# Editing a minibinder against a bacterial nucleotidyltransferase domain-containing protein

The surface covered on this bacterial nucleotidyltransferase domain-containing protein was an exposed strand edge beside a hydrophobic patch of helix and loop residues, with charged side chains around the rim. A 67-residue minibinder paired its third strand with that edge.

Target sequence: MGESSTSPTIVSRWLQSLPALLRRRHVSAAYLFGSWARGDADALSDVDLIVVAPSTRPFVDRFRDYPELLRSPVGIDLLIYTPEEFSRERRRNRFVRHAVREARRLV

Starting binder: MKEKFKYFLAFPDGKIIETTLEELIKLAEKYPPIIKIERVDGITIVIVGFQDPDDDDDGSPFYPSLN

Backbone model:
Amino acid sequence: MGESSTSPTIVSRWLQSLPALLRRRHVSAAYLFGSWARGDADALSDVDLIVVAPSTRPFVDRFRDYPELLRSPVGIDLLIYTPEEFSRERRRNRFVRHAVREARRLV
Amino acid sequence: MKEKFKYFLAFPDGKIIETTLEELIKLAEKYPPIIKIERVDGITIVIVGFQDPDDDDDGSPFYPSLN
């Protein structure tokens, strides 16, 4: 039961399903960031998501292992890092540092 | 069921051009990429932007903000 005092939107209900979806894919971690994490999103706002999981695919092709994410009712800004890459990018990538600072951890 | 994909490269000035996955992989070897995924009418739209690490102080996903 998510937000008991308000009716869930389609996007909010989708977001509530993400932790279980991602755990079934055995990710190491997942972070929701951006407007949905800050609480200032509207129904058309993109979902912003970092996933940390082992992968042998090129970075830009990793989304193929997560077909459930392709069912999002809105666009997704998606970054899928291996654990080693995530550790490195947290140090050197200002976008990733900002994203993690505001993030809500899902997994 | 078949997943249909279209791949796009985004530039700092807001221009977006259609490209191939193979070209995006080559670019990602040189520059850290940021990816947006959208579904439109059963087609998965993959838009990739790249950051210049020296110019990326505003956190924008497709570009250094001042280039």

All structures and binding outcomes here were predicted by computer rather than measured. Each variant was built on, and compared with, the best design so far, called the template.

## R39L/D57Y

Binder R39, in the third strand, lay against target L70, while loop residue D57 grazed target R94. The pair of swaps was computed to be neutral. L39 only brushed L70 and Y57 reached target F95, so a loss and a gain may have canceled.

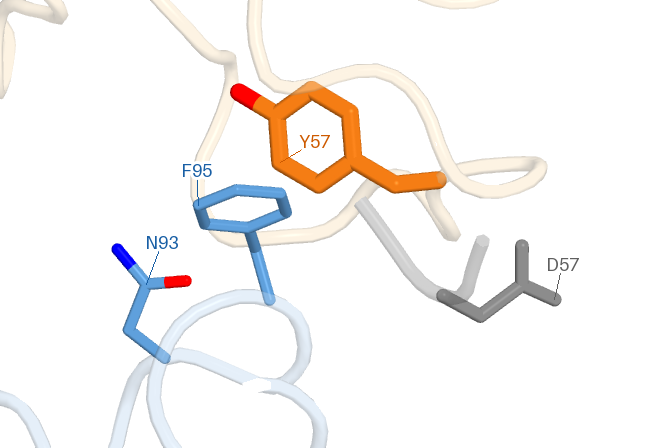
D57Y near target N93 and F95, with the old side chain gray, the new one orange and target residues blue. Here and below, any dashes link polar atoms that lie close in one sampled model; the text counts only contacts that most of the models share.

## Y7N/L21Y/I35L

In the binder's first strand, Y7 touched target F63 and hydrogen-bonded to R64. Helix residue L21 met target D61, and third-strand I35 rested on target F59 and V60 while pairing backbones with L78. This variant was computed to be unfavorable. It had no reliable placement, perhaps because the tyrosine ring was lost or leucine branched differently.

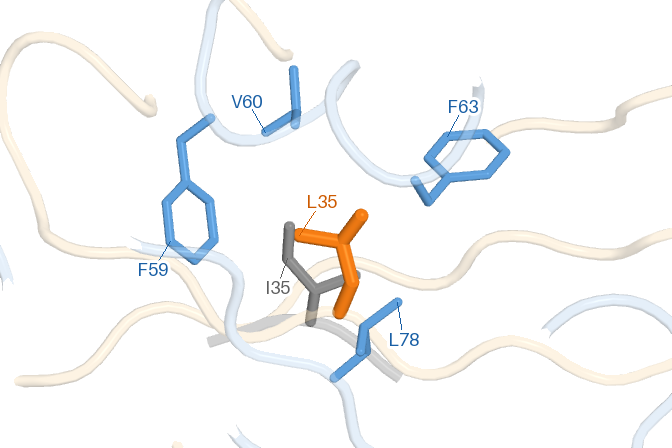
I35L beside target F59, V60, F63 and L78.

## F5E/D57Y

Binder loop residue F5 lay against target F63 and R64, and D57 skimmed target R94. The computed effect was neutral. E5 formed a salt bridge with R64 and Y57 met target F95 and H98, plausibly offsetting the lost phenylalanine contacts.

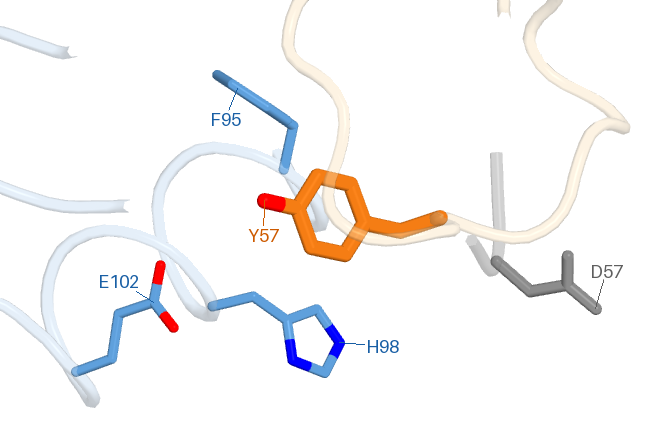
D57Y with target F95, H98 and E102.

## P33W/E38Y

Along the binder's third strand, P33 touched target F59 and V60, while E38 met target G75 near the like-charged D46. These swaps were computed to make little difference. Both new rings kept the packing partners, and binder K36 gained a salt bridge to target D77. Removing the repulsion brought no evident benefit in this combination.

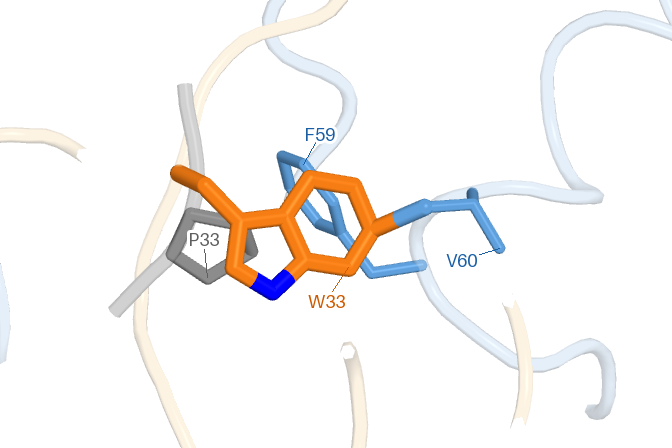
P33W next to target F59 and V60.

## I37S/D56E

Third-strand I37 nestled against target F63 and L70 and paired backbones with I76, while loop residue D56 grazed target R94. Together the swaps were computed to be unfavorable, and the binding geometry became uncertain. Replacing a central hydrophobe with small, polar serine seemed the likelier cause, though it was not isolated.

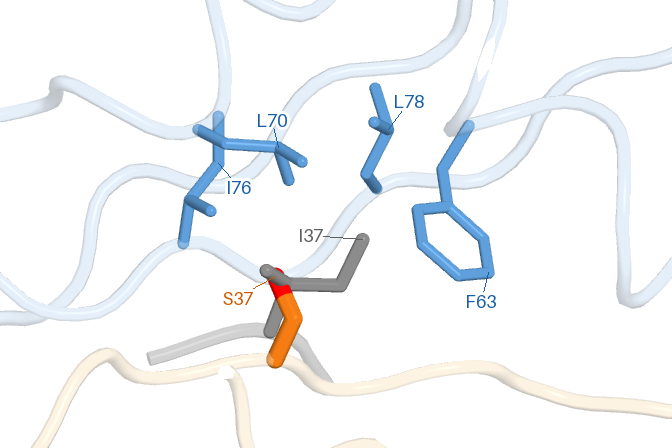
I37S among target F63, L70, I76 and L78.

## E38R/D58P

Binder E38 sat against target G75 near D46, and binder D58, in the loop, had no lasting partner. This variant was computed to be favorable and became the template. R38 formed a salt bridge with D46 and the new proline met target R94, although binder L21 lost target D61. Turning repulsion into attraction probably helped, but the proline may have contributed too.

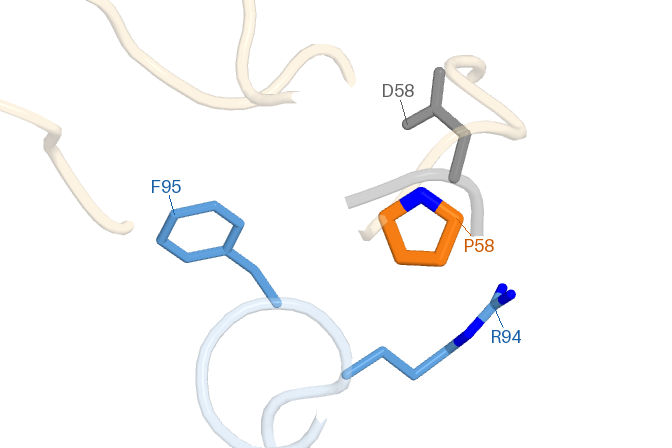
Binder D58P beside target R94 and F95.

## L24V/I35A

Helix residue L24 brushed target V60, while I35 covered target F59 and V60. Shrinking both was computed to be unfavorable. A35 kept only its backbone bond to target L78, and binder I25 and P58 lost target V60 and R94, respectively. V24 now met V60 and binder D54 hydrogen-bonded to R94, apparently too little to replace the lost packing.

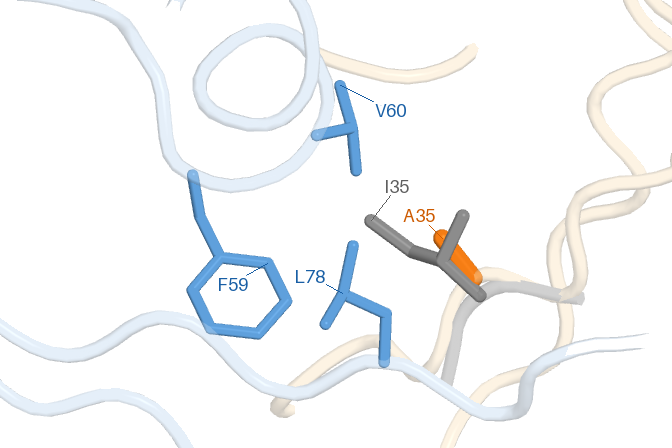
I35A with target F59, V60 and L78.

## I35V/R39K

Binder I35 rested on target F59 and V60, and R39 on target L70. The combination was computed to be favorable and was carried forward. V35 retained isoleucine's contacts, whereas K39 only grazed L70 and binder R38 drew away from target G75. Valine may have fitted more comfortably while still suiting a strand, but the contacts did not explain the gain.

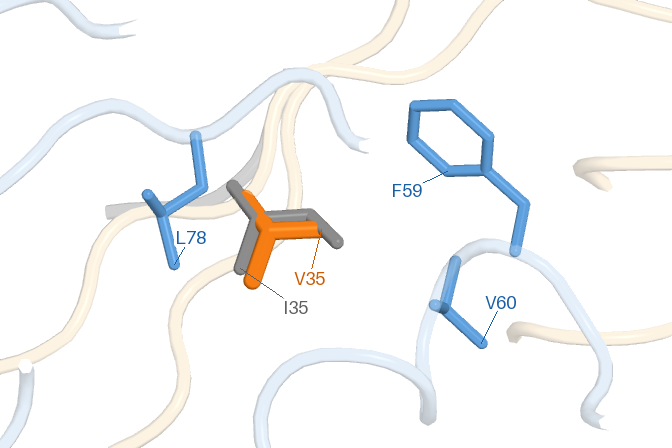
I35V against target F59, V60 and L78.

## D57N/S60F

Neither D57 nor S60, both in the binder's loop, touched the target consistently. Swapping them was computed to be neutral. N57 and F60 found no stable partners either, which probably explained the result.

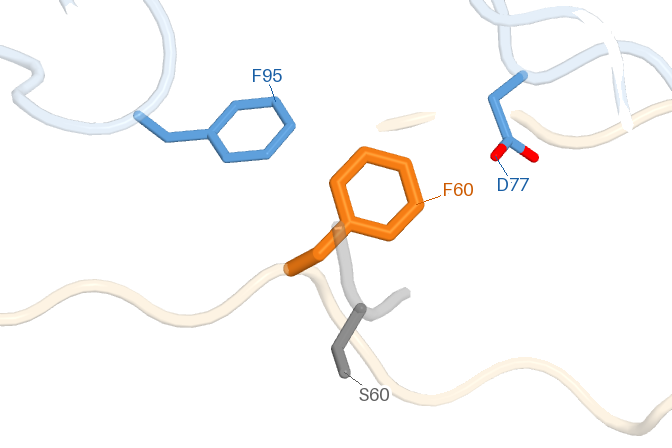
Binder S60F with target D77 and F95.

## I25M/D56A

From the binder's helix, I25 touched target P58 and V60, while D56 now formed a salt bridge with target R94. The result was computed to be unfavorable. M25 kept only the proline contact and A56 had no partner, so lost packing, lost charge pairing or both could have been responsible.

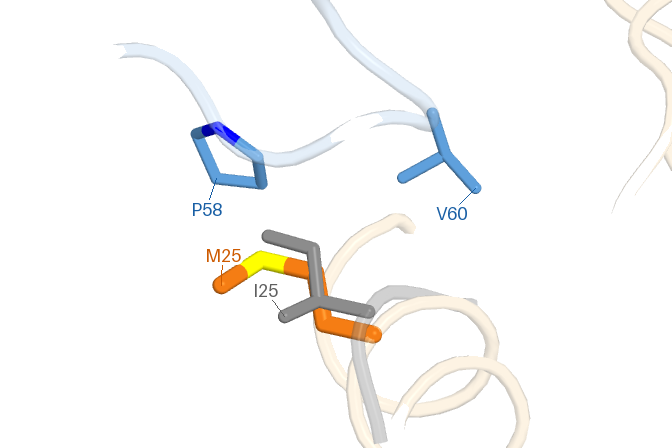
I25M near target P58 and V60.

## K36L/P58F

Third-strand K36 made a salt bridge with target D46 and lay along D77, and binder P58 touched target F95. These swaps were computed to be unfavorable. L36 met target G75, I76 and D77, F58 kept F95, and binder R38 regained G75. The added packing may not have repaid the loss of a positive charge beside the aspartates, or of proline's rigidity.

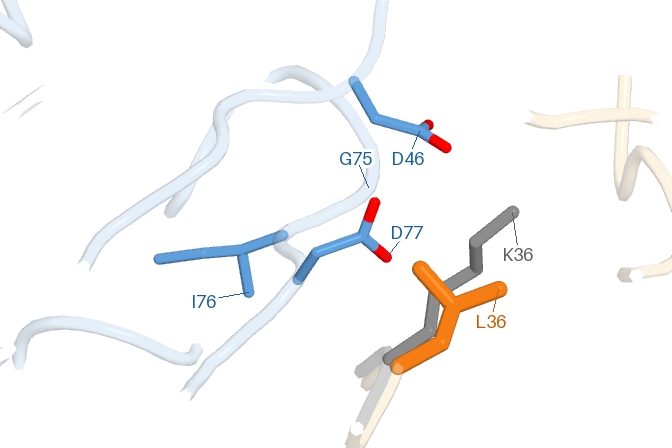
K36L among target D46, G75, I76 and D77.

## L24F/R38G/D56F

In this template, binder L24 and R38 merely skimmed target V60 and G75, respectively, while D56 paired with target R94. The triple swap was computed to be unfavorable. F24 settled onto V60 and G38 still skimmed G75, but F56 only grazed target R94 and H98. The broken salt bridge and a flexible glycine in the pairing strand were both plausible costs.

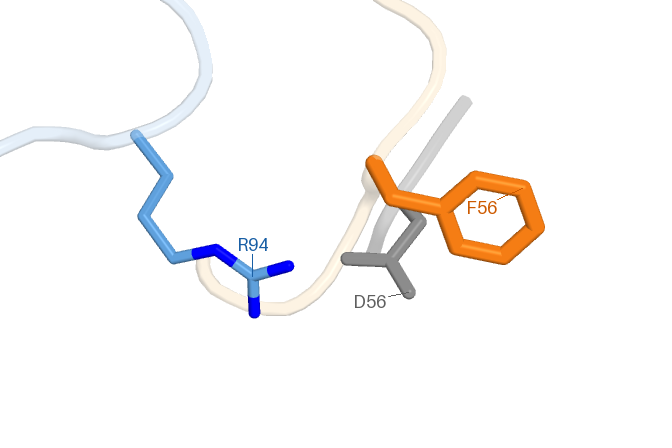
D56F beside target R94.

## V35A/P53S

Binder V35 touched target F59 and V60 and paired backbones with L78; loop residue P53 had no regular contact. This pair was computed to be unfavorable. The binder shifted, leaving A35 in faint contact with F59 and L78 and S53 still free. Alanine again seemed too small for the patch.

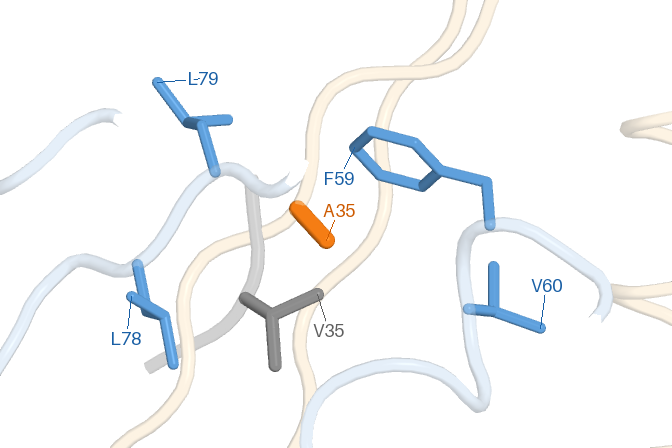
V35A with target F59, V60, L78 and L79.

## P33W/V35K

Binder P33 and V35 both lay on target F59 and V60. Replacing them was computed to be strongly unfavorable, and no dependable arrangement emerged. Since tryptophan had been tolerated earlier, the likelier cause was lysine's charge on the hydrophobic patch.

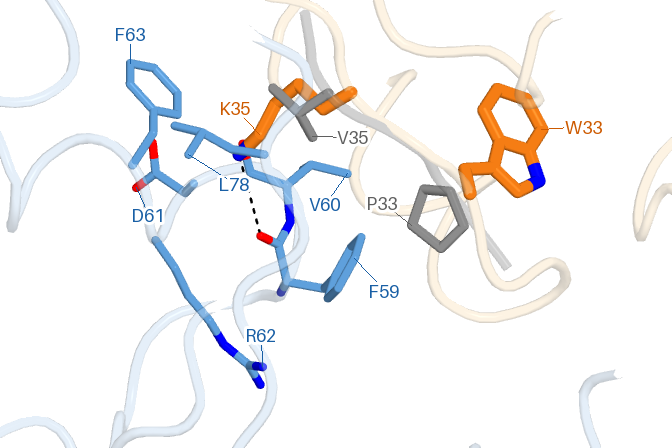
V35K and P33W near target F59, V60, F63 and L78.

## K6R/I43E/D57N

Binder K6 in the first strand, I43 in the fourth and D57 in the loop all lacked persistent target contacts. The variant was computed to be strongly favorable and became the template. The new residues had no steady partners either. Elsewhere, binder E3 and Y7 gained hydrogen bonds to target R64 and D61, respectively, and R38 returned to target G75, while I34 lost target F95 and K36 its salt bridge to target D46. These shifts did not clearly explain so large a gain. D57N had appeared in a neutral variant, hinting at an indirect effect of the other swaps.

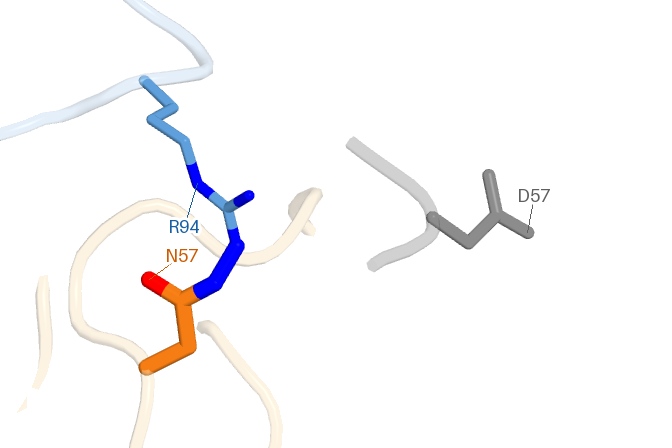
D57N with target R94.

## I25V/A28S/P33A

In the binder's helix, I25 touched target P58 and A28 brushed target V60, while strand residue P33 met target F59. The computed outcome was neutral, so the template stayed. All three replacements kept those contacts, suggesting some tolerance at these positions.

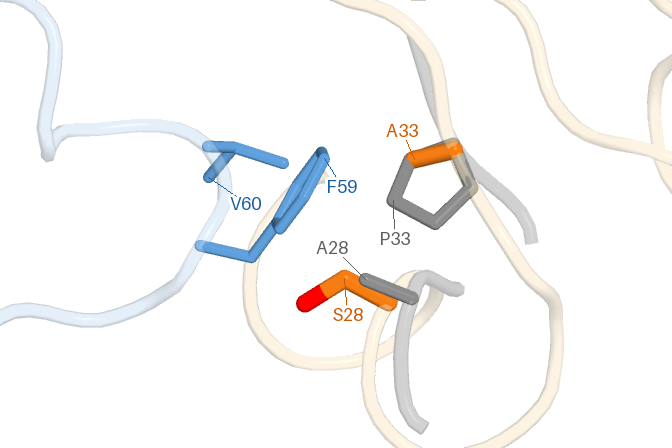
P33A and A28S beside target F59 and V60.

## The resulting design

The best design carried K6R/I35V/E38R/R39K/I43E/D57N/D58P. Its predicted binding was far more favorable than at the start, and its interface was confidently modelled.

Final binder: MKEKFRYFLAFPDGKIIETTLEELIKLAEKYPPIVKIRKVDGETIVIVGFQDPDDDNPGSPFYPSLN

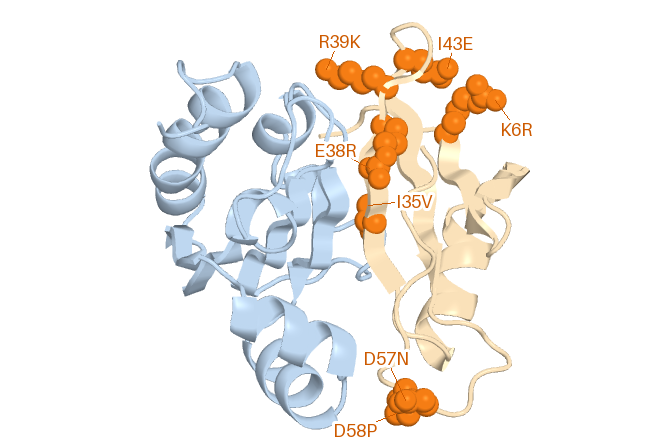
The whole final complex, with the target pale blue, the binder pale orange and side chains that differ from the start as orange spheres.

## What this target wanted

The predictions favored a binder strand anchored by backbone bonds from positions 35 and 37 to target L78 and I76. Both positions suited β-branched hydrophobes: valine or isoleucine at 35 over target F59 and V60, and isoleucine at 37 over target F63 and L70. Alternating with them, positive side chains at 36 and 38 complemented target D77 and D46.

Around that strand, the binder's aromatic F5 and Y7 covered target F63 and R64, its small hydrophobes V46 and V48 met target F63 and V60, and its F62 lay on target L79 and F95. Aspartate at binder position 56, near target R94, seemed worth keeping, whereas positions 33, 39 and 57 accepted varied side chains.

The predictions disfavored variants with alanine, leucine or especially lysine at binder position 35, serine at 37, leucine at 36, glycine at 38, or a replacement for D56. Because every variant combined swaps, each of these preferences remained an inference.